The target is a fibronectin type-III domain of human receptor-type tyrosine-protein phosphatase beta.

Target sequence: VPDKVQGVSVSNSARSDYLRVSWVHATGDFDHYEVTIKNKNNFIQTKSIPKSENECVFVQLVPGRLYSVTVTTKSGQYEANEQGNGRTIPEPVKDLTLRN

Starting nanobody, numbered sequentially along the chain, as is the target: DVQLVESGGGLVQPGGSLRLSCAASGRSLSTYVSGWFRQAPGKAREFVVAILPGGSKHDAVSLEGRFTISRDNAKNTVYLQINSLRPEDTAVYYCASFKQTSTTVILTEESFAYWGQGTLVTVSS

Folding the sequences together gives this model.
């Protein structure tokens, strides 16, 4: 079983559609990372990240939405993970259609 | 092209379990993201669970881990194990897949290119 990463950090960089995820490299022998974000509306996006990297970005996200983040260390059939959370910046209302 | 055929649906009691199968033909699913969606009467189709070519599994947070996907590459078949069934699990369950061509995978309905016809699961007391 590989070691899990440490220090998962999630930042929106003051943007409404974007999250940056970073972590401290896992130690020991492993193949790569898999980074997954989810929201409560069953949205899931996942990225395969080489072991030489310790960050990735997610784009085209929903504004103002909380995402749970999991960074998984993969070694063959074995894995270990660590979690974090991040929220995108909300956007103001864009389309006001007047009645009358 | 890939053709998907679900089976295993039926009537079950609350608290029961059911295993659905999705047999694929045309192409091996070994390089495909495969998953299950469901559509309850009068509701939008929603994501349930998926398995990636590398074996990683992802499920919808709202389903509390009651749904488990597996894949048998030798039989070119994907399975859905449903445990602790509840009346709100009543739905048509669809198998779906798409070829993974990127290190980024988005598990939304729009990502999936191939769909089965669905199998009905009814949970009633």
């Amino acid at each position: 079983v590989p070691d899990k990463v440490q220090g998962v950090s999630v930042s929106n960089s003051a943007r409404s559609d974007y999250l940056r995820v970073s972590w401290v490299h896992a130690t020991g022998d492993f193949d790569h990372y898999e980074v997954t974000i989810k929201n409560k509306n069953n949205f899931i996006q996942t990225k395969s990240i080489p072991k030489s990297e310790n960050e990735c970005v997610f784009v085209q996200l929903v504004p103002g939405r909380l995402y749970s983040v999991t960074v998984t260390t993969k070694s063959g059939q074995y894995e270990a993970n660590e979690q974090g959370n991040g929220r995108t910046i909300p956007e103001p209302v864009k389309d006001l259609t007047l009645r009358n | 092209d890939v053709q998907l055929v679900e089976s295993g649906g039926g009537l079950v009691q609350p608290g029961g379990s059911l295993r659905l199968s999705c047999a694929a033909s045309g192409r091996s699913l070994s390089t495909y993201v495969s998953g299950w969606f469901r559509q309850a009467p009068g509701k939008a189709r929603e994501f349930v669970v998926a398995i990636l070519p590398g074996g990683s599994k992802h499920d919808a947070v709202s389903l509390e881990g009651r749904f488990t996907i597996s894949r048998d590459n030798a039989k070119n078949t994907v399975y859905l194990q449903i445990n602790s069934l509840r009346p709100e699990d009543t739905a048509v369950y669809y198998c779906a897949s798409f070829k993974q061509t990127s290190t980024t995978v988005i598990l939304t309905e729009e990502s999936f290119a191939y769909w089965g016809q669905g199998t009905l699961v009814t949970v009633s007391s």

Every structure here is computed, and every statement about binding comes from a prediction, not a measurement.

The first candidate carries I106V in the nanobody's CDR3, where the isoleucine rests against the target's F43 and Q45. The modelled interaction is essentially unchanged, so the starting design remains the current lead. Valine still reaches Q45 but no longer F43, which suggests that the extra carbon of isoleucine contributes little.

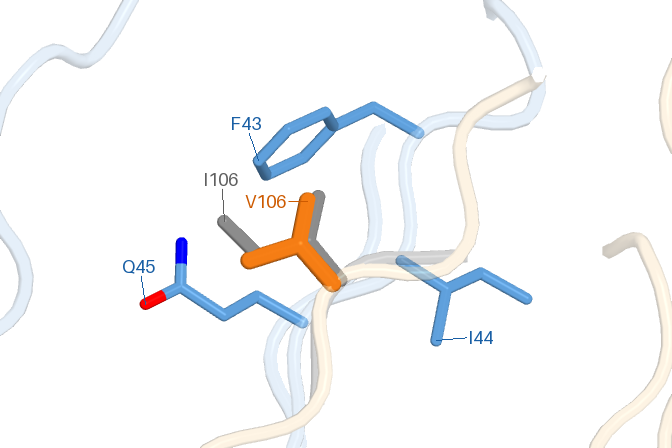
I106V beside the target's F43, I44 and Q45, with the old side chain in gray, the new one in orange and target residues in blue. Only one of the repeated predictions is pictured each time, with dashes for its possible hydrogen bonds; only those that persist from model to model count as bonds in the text.

Next comes L52F+S56G+T103G. In CDR2, L52 grazes the target's E34 and T46, and S56 hydrogen-bonds to its E34 and K74. In CDR3, T103 lies against the target's S48, backbone bonded to backbone. The combination is predicted to diminish binding sharply. No reliable pose emerges, so there are no new contacts to read. Losing the serine hydroxyl and loosening two loops with glycines are plausible costs, but the replacements cannot be judged separately.

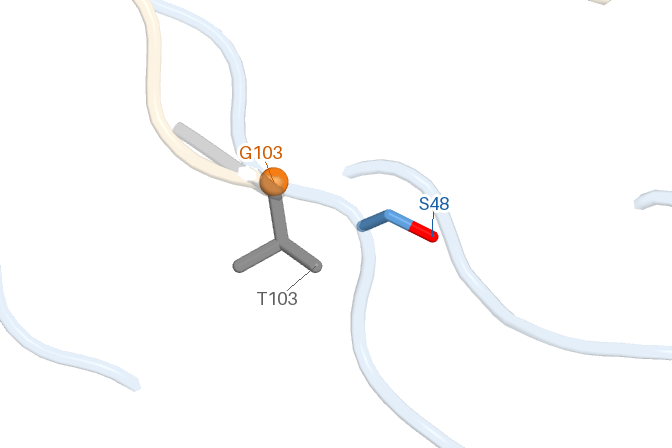
T103G near the target's S48, with the variant laid onto the earlier design's pose.

With I106F, we return to the isoleucine that meets the target's F43 and Q45. The modelled interaction gets weaker, and the nanobody cannot be placed with confidence. An aromatic ring might seem a natural partner for F43, but since valine is tolerated, a reasonable inference is that phenylalanine is too bulky or the wrong shape.

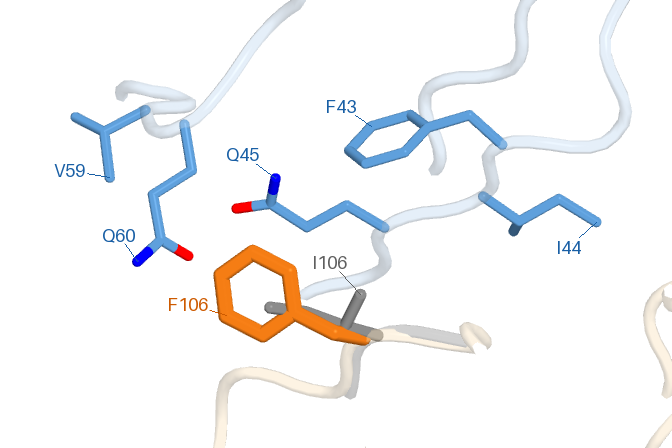
I106F with the target's F43, I44, Q45, V59 and Q60.

Now consider L52G+S56I+I106L. It alters the leucine that brushes the target's E34 and T46, the serine bonded to E34 and K74, and the isoleucine against F43 and Q45. Predicted binding falls steeply, again without a dependable pose. Isoleucine at 56 cannot offer a side-chain hydrogen bond to those charged partners, which may matter, though both steep losses so far also change position 52.

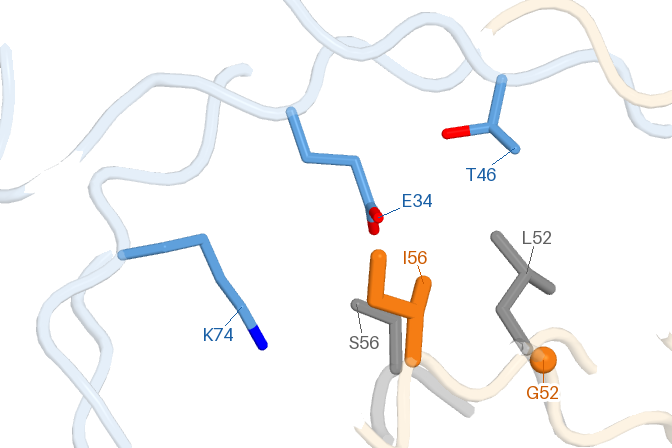
S56I and L52G near the target's E34, T46 and K74, with the variant laid onto the earlier design's pose.

The next candidate is D59R+T103N+I106V. D59, in CDR2, holds the target's K38 through a salt bridge and a backbone hydrogen bond. T103 pairs with the target's S48, and I106 leans on F43 and Q45. The modelled interaction gets much stronger, and this becomes the current lead, with all three replacements carried forward.

N103 keeps the backbone pairing and adds a hydrogen bond to the backbone of S48. V106 touches both F43 and Q45, and the nanobody's S62 gains a backbone hydrogen bond to the target's N42. R59 only skims K38 and I44, so the gain comes despite a lost salt bridge. The asparagine's added bond is an attractive explanation, but this candidate does not isolate it.

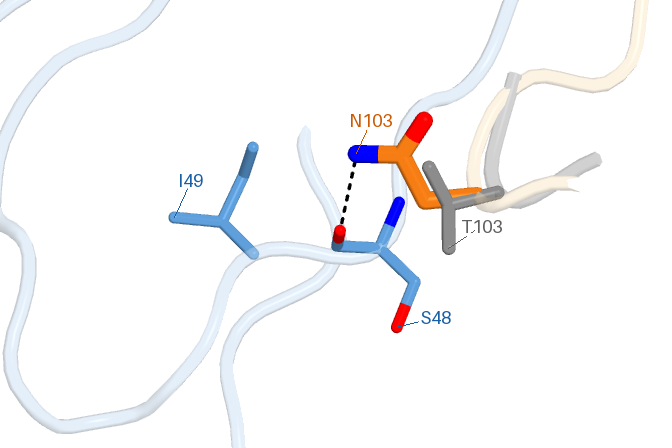
T103N beside the target's S48 and I49.

From there we try N103T+T104H+V106Q, all in CDR3. N103 bonds to the target's S48, T104 lies along Q45 and K47 and hydrogen-bonds to the lysine, and V106 meets F43 and Q45. The result is a much weaker modelled interaction. H104 and Q106 each hydrogen-bond to Q45, but the bond to K47, the contact with F43 and the extra bond to S48 disappear. The nanobody's H58 also leaves the target's I44, and S62 loses its backbone bond to N42. The new bonds apparently do not repay these losses.

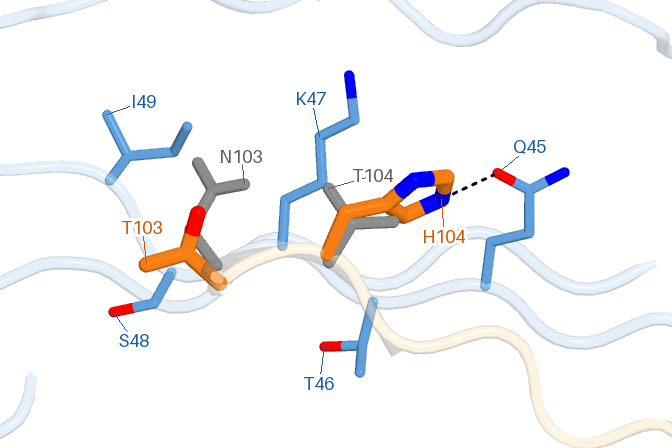
N103T and T104H along the target's Q45, T46, K47, S48 and I49.

N103T+V106T+S111G changes the same partners of the target's S48, F43 and Q45, along with a CDR3 serine that has no lasting target contact. Predicted binding stays about level, and the current lead stands. T103 keeps the backbone pairing, T106 trades its packing for a hydrogen bond to Q45, and G111 stays clear of the target. The nanobody's V61 and S62 lose backbone bonds to N42. Threonine is shaped much like valine and may fit for that reason, although opposing effects could be cancelling.

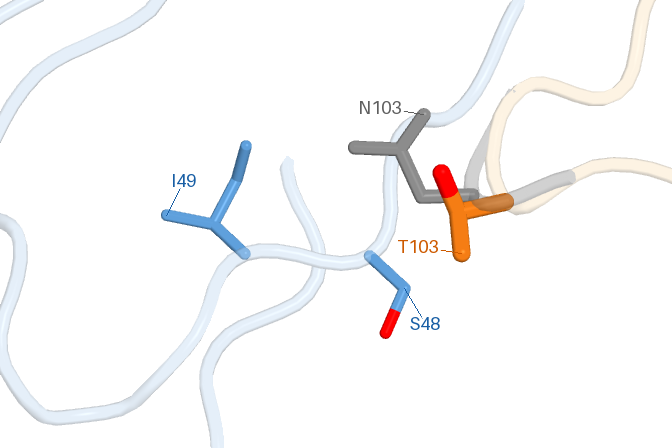
N103T next to the target's S48 and I49.

In V33T+K57P+H58Y, neither V33 in CDR1 nor K57 in CDR2 has a steady hold on the target, while H58 sits against its T36 and I44. This set is predicted to diminish binding greatly, and its pose is uncertain. Proline restricts the backbone and might distort CDR2 between two contacting residues, but either other replacement could contribute.

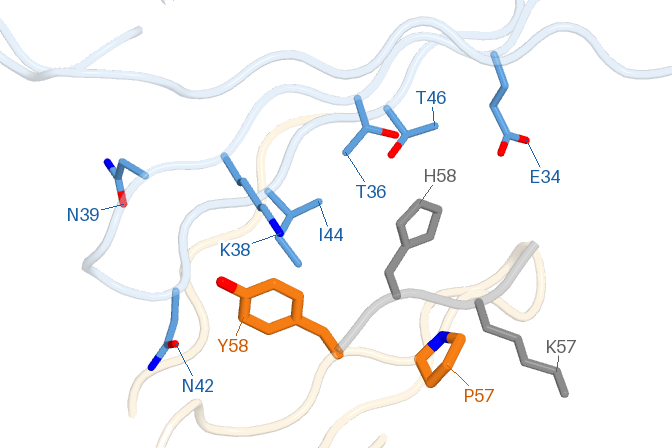
H58Y and K57P with target residues including E34, T36, K38, I44 and T46.

H58Y+N103D+V106I changes the histidine over the target's T36 and I44, the asparagine at S48 and the valine at F43 and Q45. Here the modelled interaction weakens. Y58 keeps the histidine's contacts, extends to T46, and hydrogen-bonds to E34, T36 and T46. Meanwhile, I106 touches only Q45, and D103 lacks the extra bond to S48. Aspartate has no side-chain donor to offer a backbone carbonyl, which may be part of the cost. A richer set of contacts at 58 does not ensure a better prediction overall.

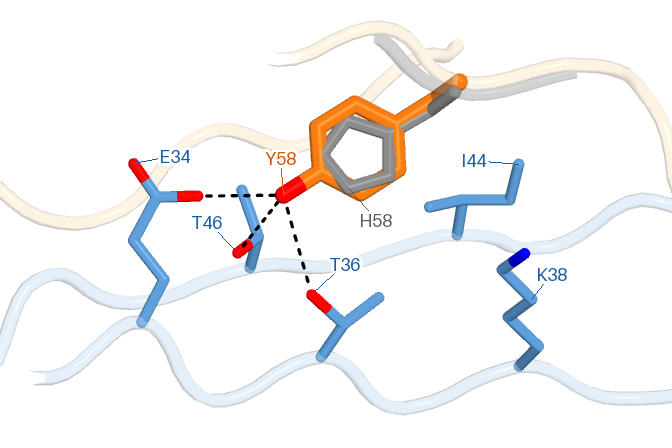
H58Y among the target's E34, T36, K38, I44 and T46.

Another combination is H58Y+R59D+V106Q. In the current lead, H58 covers the target's T36 and I44, R59 lightly touches K38 and I44, and V106 contacts F43 and Q45. It is predicted to diminish binding. Y58 bonds to E34 and T46 but leaves I44, and D59 does not recover its salt bridge. Q106 touches F43 and bonds to Q45, while the nanobody's V61 loses the target's K38 and S62 loses N42. The tyrosine may be shifting this side of the interface, though it is never tested alone.

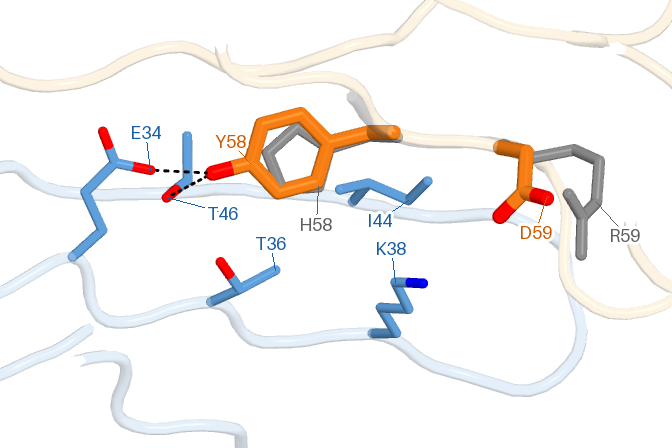
H58Y and R59D facing the target's E34, T36, K38, I44 and T46.

We turn to G54A+N103D+V105A. G54, in CDR2, makes no steady target contact, and N103 bonds to the target's S48. V105 pairs its backbone with the target's T46 and rests its side chain there too. The modelled interaction becomes far weaker. A54 remains out of contact, D103 lacks the extra bond to S48, and the backbone bonds from V61 and S62 to the target's N42 vanish. A105 retains the backbone pairing but loses the packing, suggesting that pairing alone may not suffice.

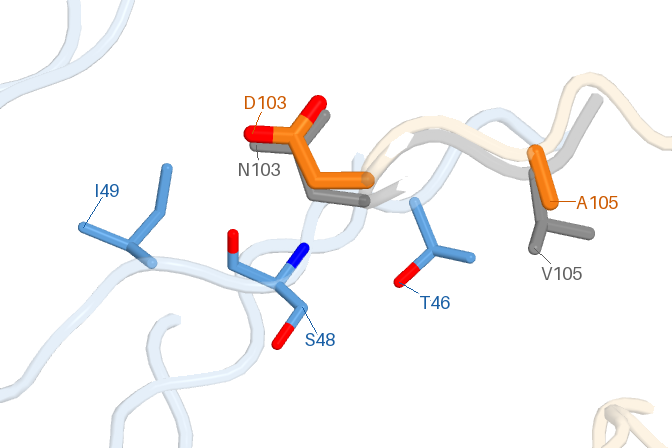
N103D and V105A beside the target's T46, S48 and I49.

R59Y+N103D+V105N replaces the arginine at the fringe of the target's K38 and I44, together with the partners of S48 and T46. A large drop in predicted binding follows. Y59 makes a backbone bond to K38, D103 again lacks the extra bond, and S62 loses its backbone bond to N42. N105 both pairs with and touches T46, so the contacts explain the size of the drop poorly. Valine favors an extended strand more than asparagine or alanine does, which could matter, but both replacements at 105 arrive with N103D.

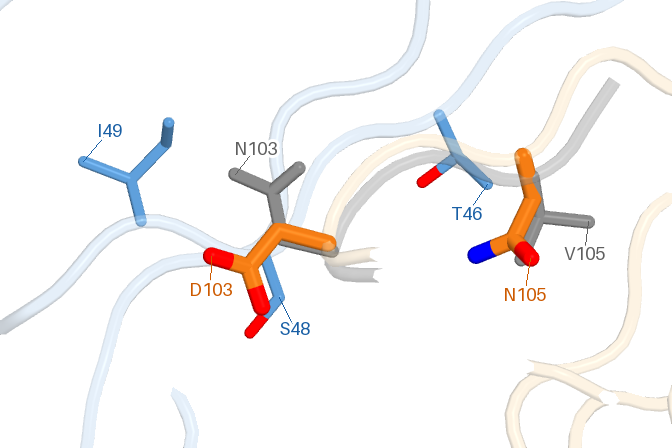
N103D and V105N alongside the target's T46, S48 and I49.

Within CDR2, G54R+K57T+R59D changes two residues with no stable target contact and the arginine that skims the target's K38 and I44. The modelled interaction gets weaker. R54 just reaches the target's H32, T57 stays out of contact, and D59 regains both its salt bridge and its backbone bond to K38. V61 and S62, however, lose their backbone bonds to N42. Restoring the charge pair is not enough here, perhaps because an exposed salt bridge gains little in competition with water.

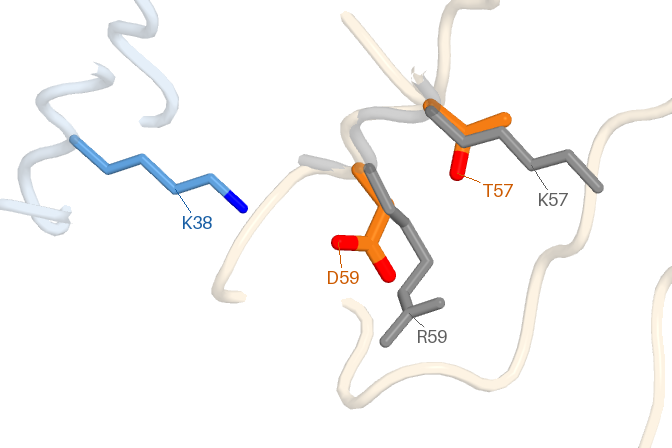
R59D and K57T near the target's K38.

T104P alters only the threonine that lies along the target's Q45 and K47 and bonds to the lysine. This replacement is predicted to diminish binding. Proline keeps only the packing against K47, and neighboring N103, though it now touches K47, loses its backbone pairing with S48. The likely reason is that proline both removes a hydroxyl and bends the backbone out of its pairing geometry.

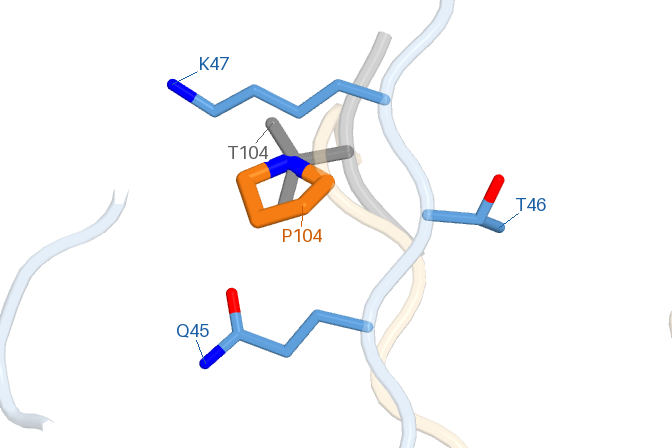
T104P opposite the target's Q45, T46 and K47.

Now take N103T alone, at the residue that pairs with the target's S48 and makes an additional bond to its backbone. The modelled interaction weakens. Threonine preserves pairing and packing but not the additional bond. Elsewhere, R59 gains a backbone bond to the target's K38, and V61 loses one to N42. This isolates a preference for asparagine, plausibly through the reach of its amide. It also suggests that V106T or S111G offset the cost in the earlier candidate that came out level.

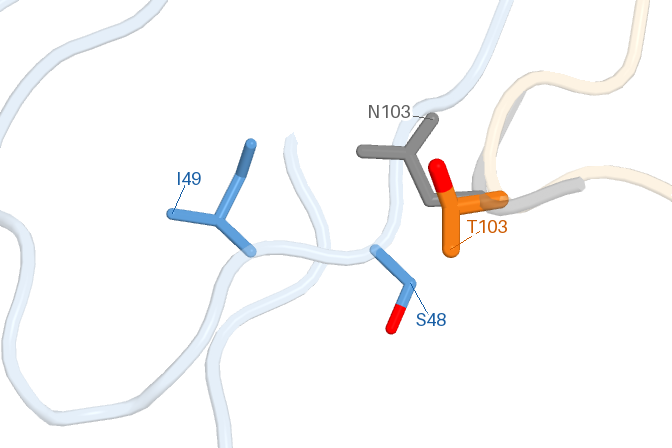
N103T at the target's S48 and I49.

T104D replaces the threonine that touches the target's Q45 and K47 and hydrogen-bonds to K47. It is predicted to boost binding and becomes the current lead. Aspartate stays against K47, forms a salt bridge with it and hydrogen-bonds to Q45. R59 gains a backbone bond to the target's K38, while V61 and S62 lose theirs to N42, so those bonds look dispensable. The gain probably comes from a negative charge held beside the lysine, something threonine, histidine and proline cannot supply.

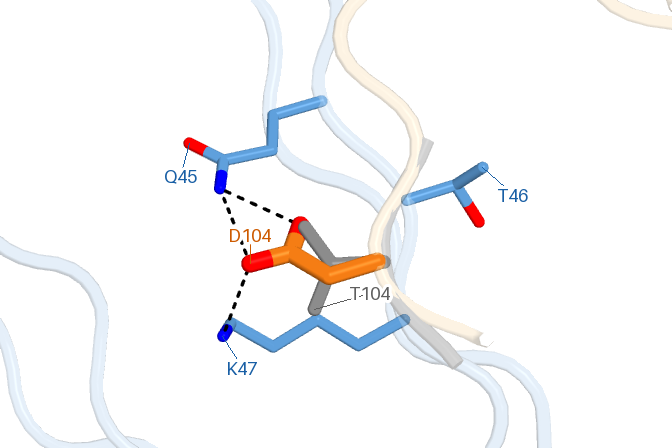
T104D against the target's Q45, T46 and K47.

The best design overall is therefore D59R+T103N+T104D+I106V. Its modelled interaction is much stronger than that of the starting nanobody, and its predicted interface is moderately confident.

Final sequence: DVQLVESGGGLVQPGGSLRLSCAASGRSLSTYVSGWFRQAPGKAREFVVAILPGGSKHRAVSLEGRFTISRDNAKNTVYLQINSLRPEDTAVYYCASFKQTSNDVVLTEESFAYWGQGTLVTVSS

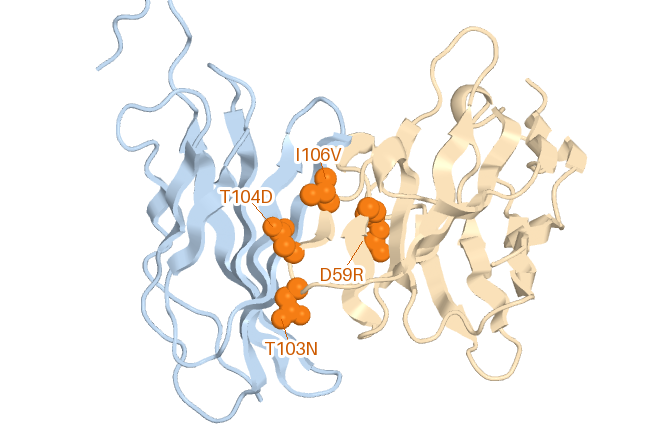
The whole final complex, with the target in pale blue, the nanobody in pale orange and the side chains that differ from the start as orange spheres.

What the predictions favor is an extended CDR3 running along the target's strand, with the backbones of N103, V105 and L107 paired to the target's S48, T46 and I44. They prefer asparagine to threonine at 103, although its extra bond is not evident in the final model, and aspartate at 104, facing the target's K47 and Q45. Valine is retained at 105, and a compact, branched side chain suits 106.

Beside that strand, the nanobody's S56 offers a hydroxyl to the target's E34 and K74, H58 covers T36, I44 and T46, and the framework's F47 and V61 rest against I44 and K38, respectively. These contacts persist, though none is tested alone. Position 59 does not appear to need a salt bridge to K38.

The predictions argue most directly against proline at 104 and phenylalanine at 106. Aspartate at 103, tyrosine at 58 and replacements at 52, 56 or 105 appear only in combinations with weaker predicted binding, so they call for caution without being individually to blame.